Researcher: The target is a DUF3127 domain-containing protein from Bacteroidales: MEITGIIKKIYPLQEGTSKSTGNKWKSMEFLLETEDRYPQSACLQLMNDNCTRFEIKEGDKVKVQFDLKAREWDNKAYNTLNAWKVDKVQ

The starting nanobody, numbered sequentially rather than by an antibody scheme, is: QVQLVEYGGGSVQAGGYLRLSCVASGSLLSFYIVGWYRQAPGKERELVASIDRAGSTNYADSVKGRFTISRDNAKNTVYLQMNSLKPEDTAVYYCAARYVGIIDGDYWGQGTQVTVSS

This is the structural model for those sequences.
Amino acid sequence: MEITGIIKKIYPLQEGTSKSTGNKWKSMEFLLETEDRYPQSACLQLMNDNCTRFEIKEGDKVKVQFDLKAREWDNKAYNTLNAWKVDKVQ
Amino acid sequence: QVQLVEYGGGSVQAGGYLRLSCVASGSLLSFYIVGWYRQAPGKERELVASIDRAGSTNYADSVKGRFTISRDNAKNTVYLQMNSLKPEDTAVYYCAARYVGIIDGDYWGQGTQVTVSS
């Protein structure tokens, strides 16, 4: 899936270790707002090497390609938008 | 990685109150879904209360109106205020933090004992 907009906020890097694999993980989230008449916002998540692969900053206009994933805990569902490509736009 | 320590367990008589604290280090709890779970002897672990990143709460029916979960991001701490305690609230209480988007990104404390006598 794809979304284009302005990066409004970049949140601090989060880190941990996967219990099942023992591998370390990194996650960096950013808030994107579309430039439509009625702007929409989404929180996108960069994982692992992607946290450093894309040099983003607040105010950048970007095109983001992402996957949708949902997890369920305690009878509630939570979505994630996993960004796997970020391209700066003029 | 996030490490969780529970505080505030103990013994209290029915009708009493306790406040549990879940203090985190190594990561910011504001990025996690945080929950309190409990396990009594011979029973399965069950959700007591949770608070998501937006502050939305979820409570087990058995504790609604008596227990309140809250978050203090400045102290990297999540609380469980337990009022009107009953003997059936006796259990080991665990704090857990879950990072959405990581399948095994849940982290648990060691647990704290709560005992409510009649």

Modeller: All structures and outcomes here are computed rather than measured, so read every effect on binding as a prediction.

Researcher: Were the binder to carry I33L, how would it fare against the starting design?

Modeller: Likely far worse, so the start remains our baseline. I33, in CDR1, rests against the target's W73 and Y78. Leucine is similarly hydrophobic, so its different branching may be the trouble, but the mutant has no reliable pose to inspect.

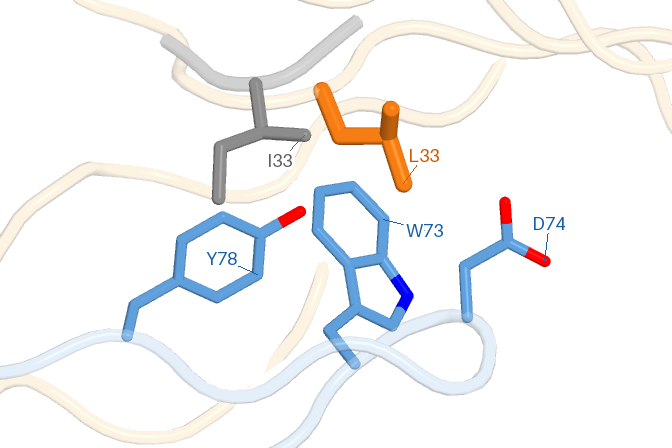
I33L beside target W73, D74 and Y78, with the old side chain gray, the new one orange and target residues blue. Here and below, any dashes link polar atoms that lie close in one sampled model; a bond that most other predictions lack is treated as absent in the text.

Researcher: Would you expect R53L+D106E to destabilise the complex?

Modeller: Yes, it is likely destabilised, and the baseline stays. R53 in CDR2 forms a salt bridge with target E29, and D106 in CDR3 holds target K19 through a salt bridge and a backbone hydrogen bond. Leucine removes one charge and glutamate extends the other. The mutant cannot be placed confidently, and either mutation could be responsible.

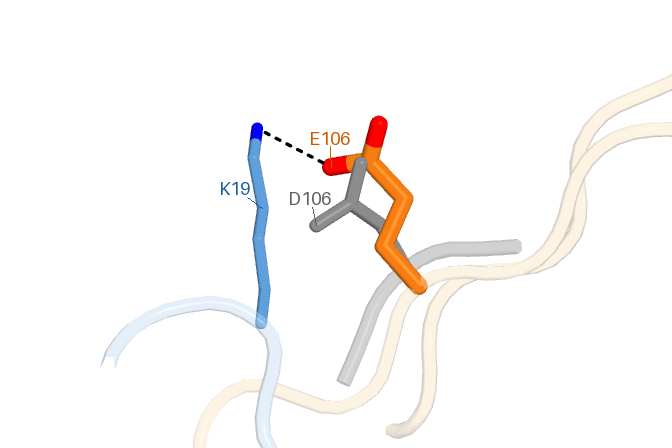
D106E beside target K19.

Researcher: How does predicted affinity change with Y32F?

Modeller: Predicted affinity holds steady, and Y32 stays. This CDR1 tyrosine only grazes target Q14, E15 and W25, and phenylalanine still brushes Q14 and W25. A few contacts shift elsewhere, but the hydroxyl seems to contribute little in this baseline.

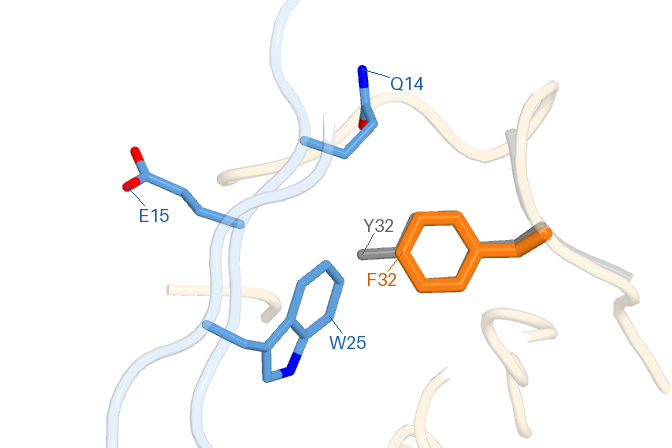
Y32F near target Q14, E15 and W25.

Researcher: What is the expected binding outcome of Y107F?

Modeller: Likely improved, making this the new baseline. Y107 in CDR3 lies against target W25 and hydrogen-bonds to it and to the T17 backbone. Phenylalanine keeps the packing without those bonds, suggesting the ring is what counts. Elsewhere, binder Y32 and S56 gain hydrogen bonds to target Q14 and K76 respectively, and binder D52 meets target Y78.

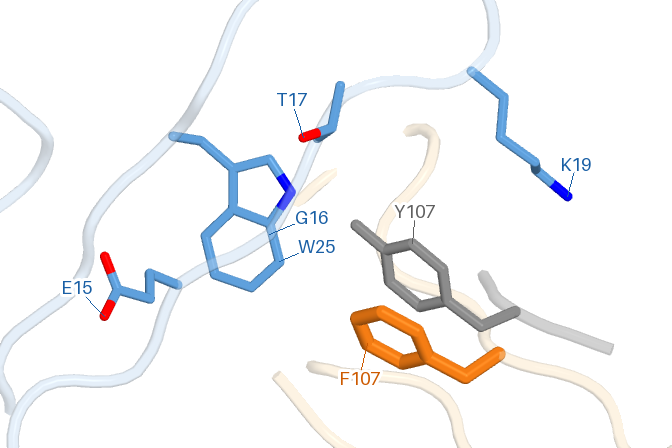
Y107F near target G16, T17 and W25.

Researcher: How would the binder fare with G101Q?

Modeller: Likely worse than the baseline, so glycine stays. This CDR3 residue skims target Q45, R71, W73 and T80. Glutamine adds a backbone hydrogen bond to Q45, plus packing and a hydrogen bond with T80. However, binder R98 loses its salt bridge and N58 its hydrogen bond to target D74, and binder D52 leaves target Y78. In this setting, those losses may outweigh the local gains.

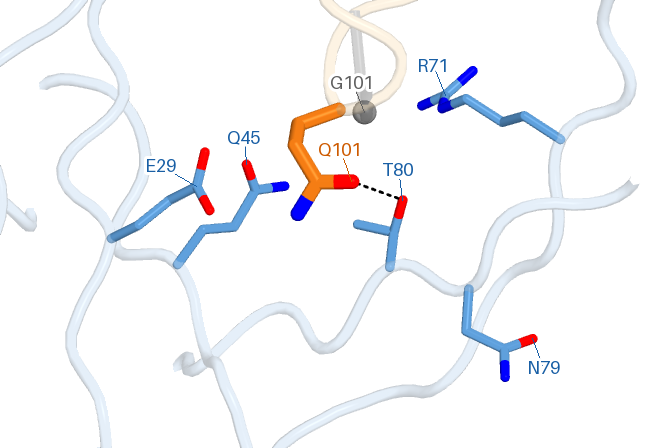
G101Q among target E29, Q45, R71 and T80.

Researcher: Would I103P destabilise the complex?

Modeller: No, stability likely stays the same, and the baseline is unchanged. Both residues pack against target R71 from CDR3, so proline's rigid ring appears tolerated. Nearby backbone hydrogen bonds rearrange: binder V100 switches from target Q45 to R71, and binder G101 takes over Q45. Some contacts with target W73 and D74 are lost.

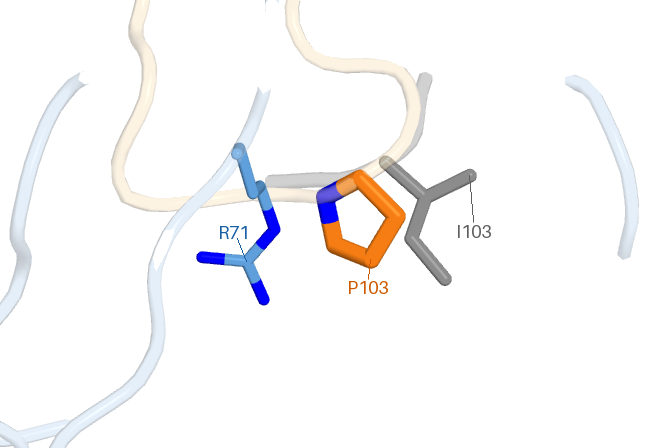
I103P beside target R71.

Researcher: Describe the change in predicted affinity from I33N+I102V.

Modeller: Predicted affinity rises, and both mutations enter the baseline. In CDR1, N33 keeps isoleucine's contact with target W73 but gives up Y78. In CDR3, the smaller V102 still reaches target W25 and M47. Binder S50 now touches target W73 and hydrogen-bonds to D74, while binder Y37 and N58 lose bonds to that aspartate. This rearrangement may help, but neither mutation can be credited alone.

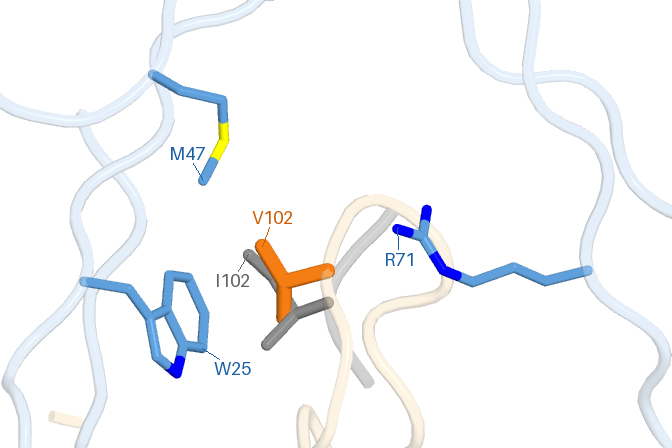
I102V near target W25, M47 and R71.

Researcher: What binding outcome do you expect from F31H+Y99N?

Modeller: Likely severely impaired, so neither is kept. F31 in CDR1 covers target Y11, P12 and Q14. Y99 in CDR3 sits against target Q14, W25, S27 and E29, hydrogen-bonding to the last two. Smaller, more polar replacements plausibly sacrifice that packing, though no dependable pose shows it.

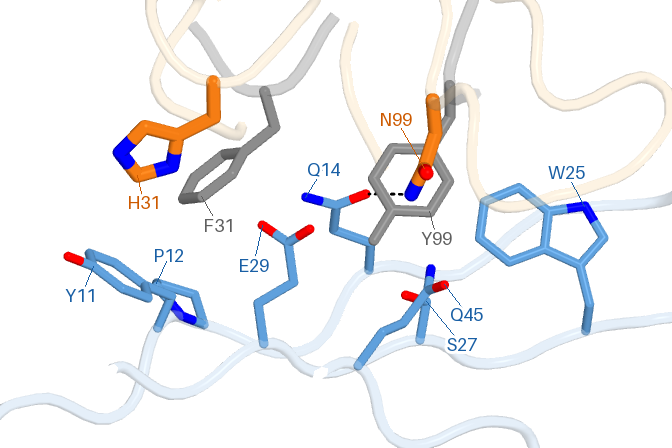
F31H and Y99N among target Y11, P12, Q14, W25, S27 and E29.

Researcher: Were the binder to carry R53N+Y99K, how would it fare?

Modeller: Likely far worse, and the baseline stands. Asparagine cannot reproduce R53's salt bridge to target E29. Lysine at binder position 99 could in principle pair with that glutamate, but lacks the ring that lies against target W25. The mutant's placement is uncertain, so these are inferences from chemistry.

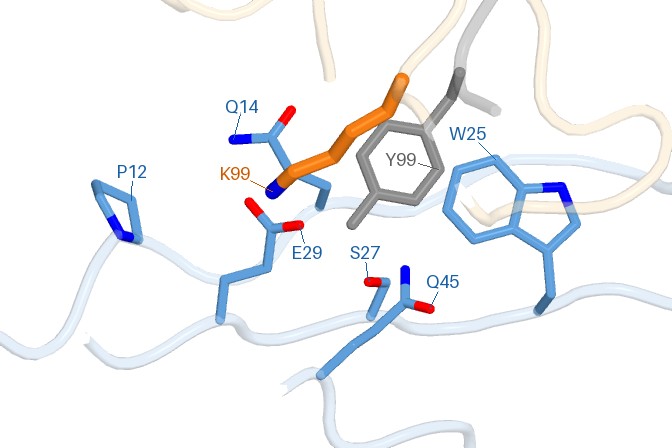
Y99K near target Q14, W25, S27 and E29.

Researcher: Would you expect R98K+I103L to destabilise the complex?

Modeller: No, stability is likely unchanged, and neither is carried forward. Within CDR3, lysine leans on target W73 as arginine does, and leucine, like isoleucine in this baseline, hardly reaches target R71. Both swaps preserve side-chain character, which may explain the tolerance.

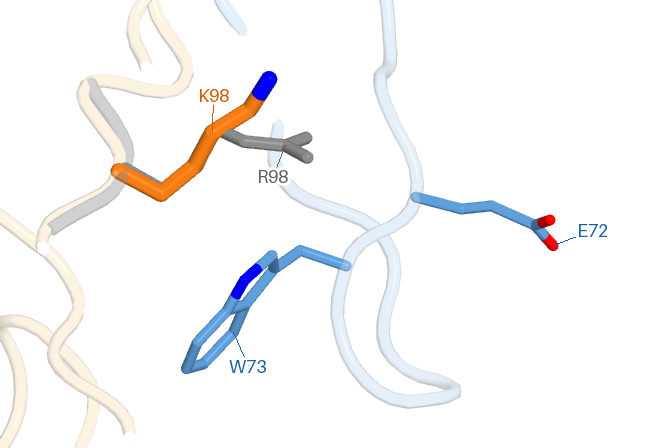
R98K beside target E72 and W73.

Researcher: What happens to predicted affinity with V100I+I103P?

Modeller: Predicted affinity rises, and the pair joins the baseline. In CDR3, I100 keeps valine's backbone hydrogen bond to target R71 and its contact with Y78, and adds packing against R71. P103 also settles against that arginine, which I103 only grazes. Fuller nonpolar contact along its long side chain may explain the gain. Proline alone is neutral on an earlier baseline, but no step isolates V100I.

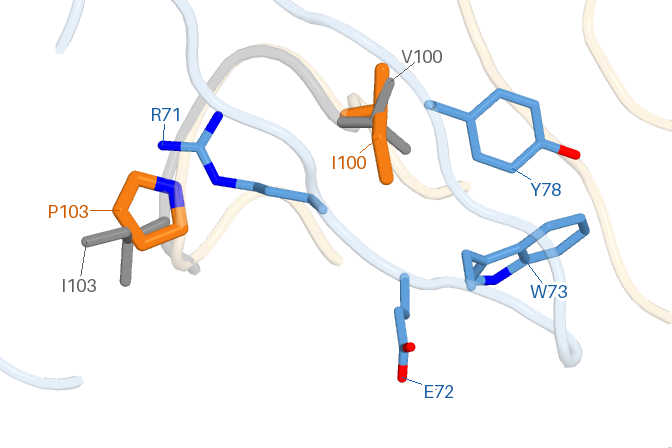
V100I and I103P near target R71, W73 and Y78.

Researcher: Report the expected binding outcome of D52F.

Modeller: Likely greatly impaired, so aspartate stays. D52 in CDR2 touches and hydrogen-bonds to target Y78. Phenylalanine cannot make that bond and lies against target W73 and K76 instead, while binder I100 loses its packing with target R71. Despite new contacts elsewhere, this spot seems to prefer a small polar group.

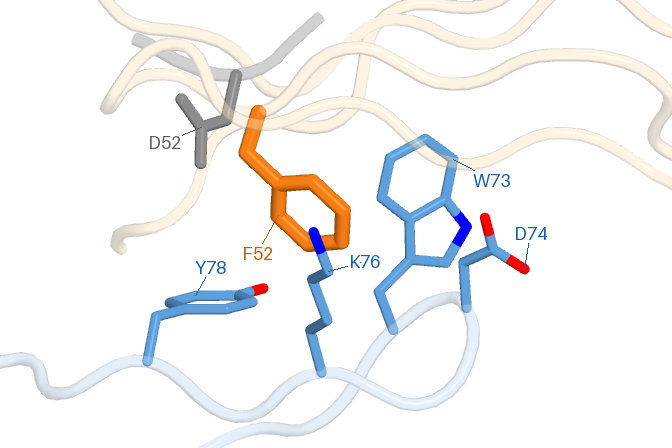
D52F among target W73, D74, K76 and Y78.

Researcher: How would the binder fare with F31M?

Modeller: Likely on par with the baseline, which keeps F31. Methionine retains contact with target Y11 and Q14 and trades P12 for E29. A flexible hydrophobic chain can apparently stand in for the aromatic ring.

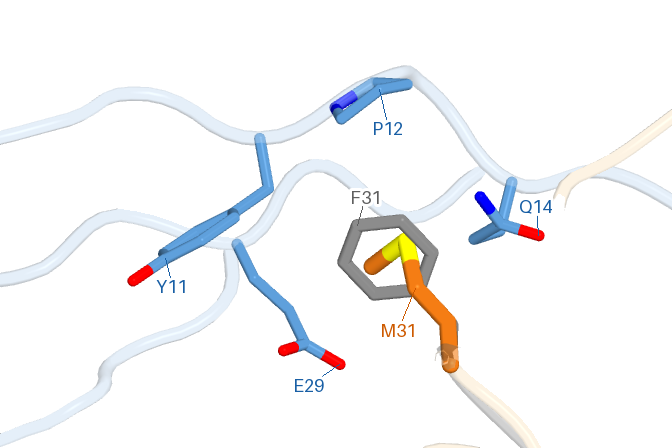
F31M near target Y11, P12, Q14 and E29.

Researcher: Would Y32H+Y99F destabilise the complex?

Modeller: Yes, likely by a large margin, so both tyrosines stay. H32 loses Y32's hydrogen bond to target Q14. F99 still packs against target Q14, W25 and S27, but without the hydroxyl it loses the hydrogen bonds to S27 and E29. These polar contacts appear important, though the two mutations' effects cannot be separated.

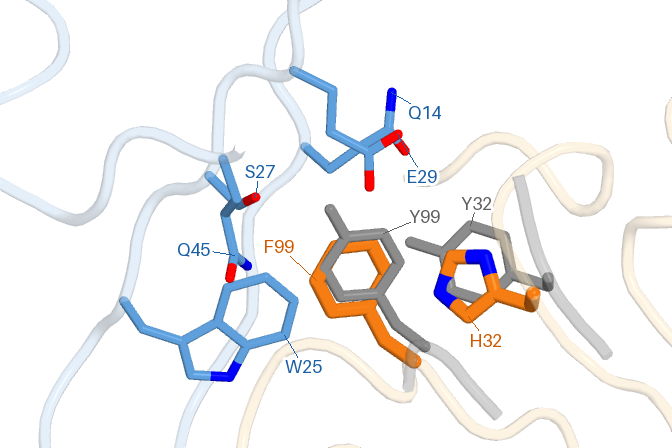
Y32H and Y99F among target Q14, W25, S27 and E29.

Researcher: Describe the change in predicted affinity from F31M+G101Q.

Modeller: Predicted affinity holds steady, and the baseline stays. M31 keeps target Y11 and Q14 but lets go of P12. Q101 preserves glycine's backbone bonds to target Q45 and R71, touches E29 and T80, and hydrogen-bonds to T80. Binder I100 and D104 each lose a hydrogen bond, perhaps offsetting this. Since F31M alone is neutral, glutamine's earlier cost seems to depend on its surroundings.

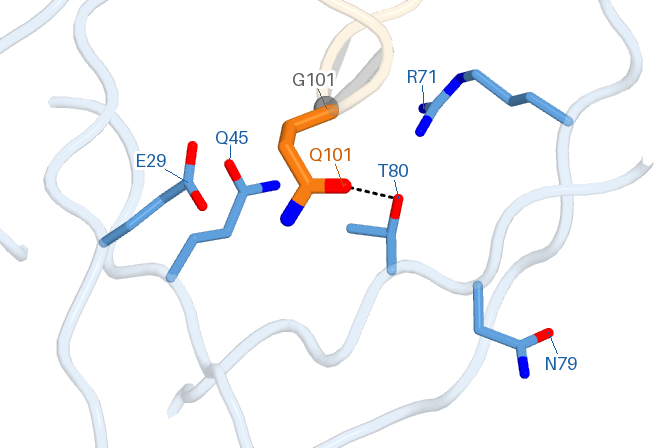
G101Q near target E29, Q45, R71 and T80.

Researcher: What is the expected binding outcome of G105Y?

Modeller: Likely impaired, so glycine stays. G105 in CDR3 scarcely meets target W25, whereas tyrosine spreads over G16, T17 and W25. Binder D106 gains a salt bridge to target K19, but binder Q1 and F107 lose target G16, and binder D104 loses packing with target S18. The large ring may crowd out its neighbours.

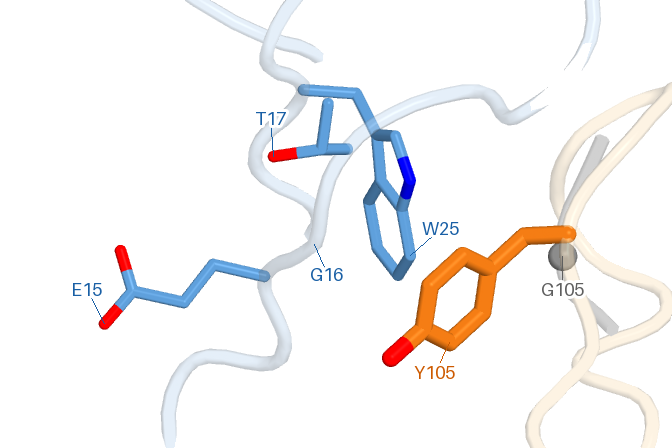
G105Y beside target G16, T17 and W25.

Researcher: Which design comes out best overall?

Modeller: The one carrying I33N+V100I+I102V+I103P+Y107F. It is predicted to bind far better than the start, with a confidently modelled interface: QVQLVEYGGGSVQAGGYLRLSCVASGSLLSFYNVGWYRQAPGKERELVASIDRAGSTNYADSVKGRFTISRDNAKNTVYLQMNSLKPEDTAVYYCAARYIGVPDGDFWGQGTQVTVSS

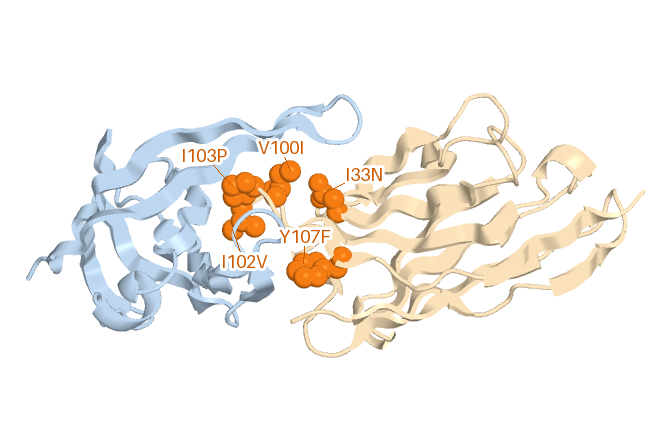
The whole final complex, with the target pale blue, the binder pale orange and side chains that differ from the start as orange spheres.

Researcher: What does this target want from a binder?

Modeller: The predictions favour an interface led by CDR3. Tyrosine at 99 supplies a ring for target W25 and a hydroxyl for target S27 and E29. Nonpolar I100 and P103 suit target R71, V102 suits target W25 and M47, and F107 offers a ring to target G16 and W25. Backbone bonds from binder positions 100 and 101 engage target R71 and Q45, while binder D104 bonds to target S18 and S20.

Outside CDR3, they favour phenylalanine or methionine at 31 and asparagine at 33, as introduced alongside V102. They also favour keeping the polar pairings of binder Y32, D52 and R53 with target Q14, Y78 and E29 respectively.

They disfavour leucine at 33 and bulky aromatics at 52 or 105. Every step replacing R53 or Y99 also fares worse, though always with a second mutation. Added contacts seem most useful when they leave the neighbouring packing intact.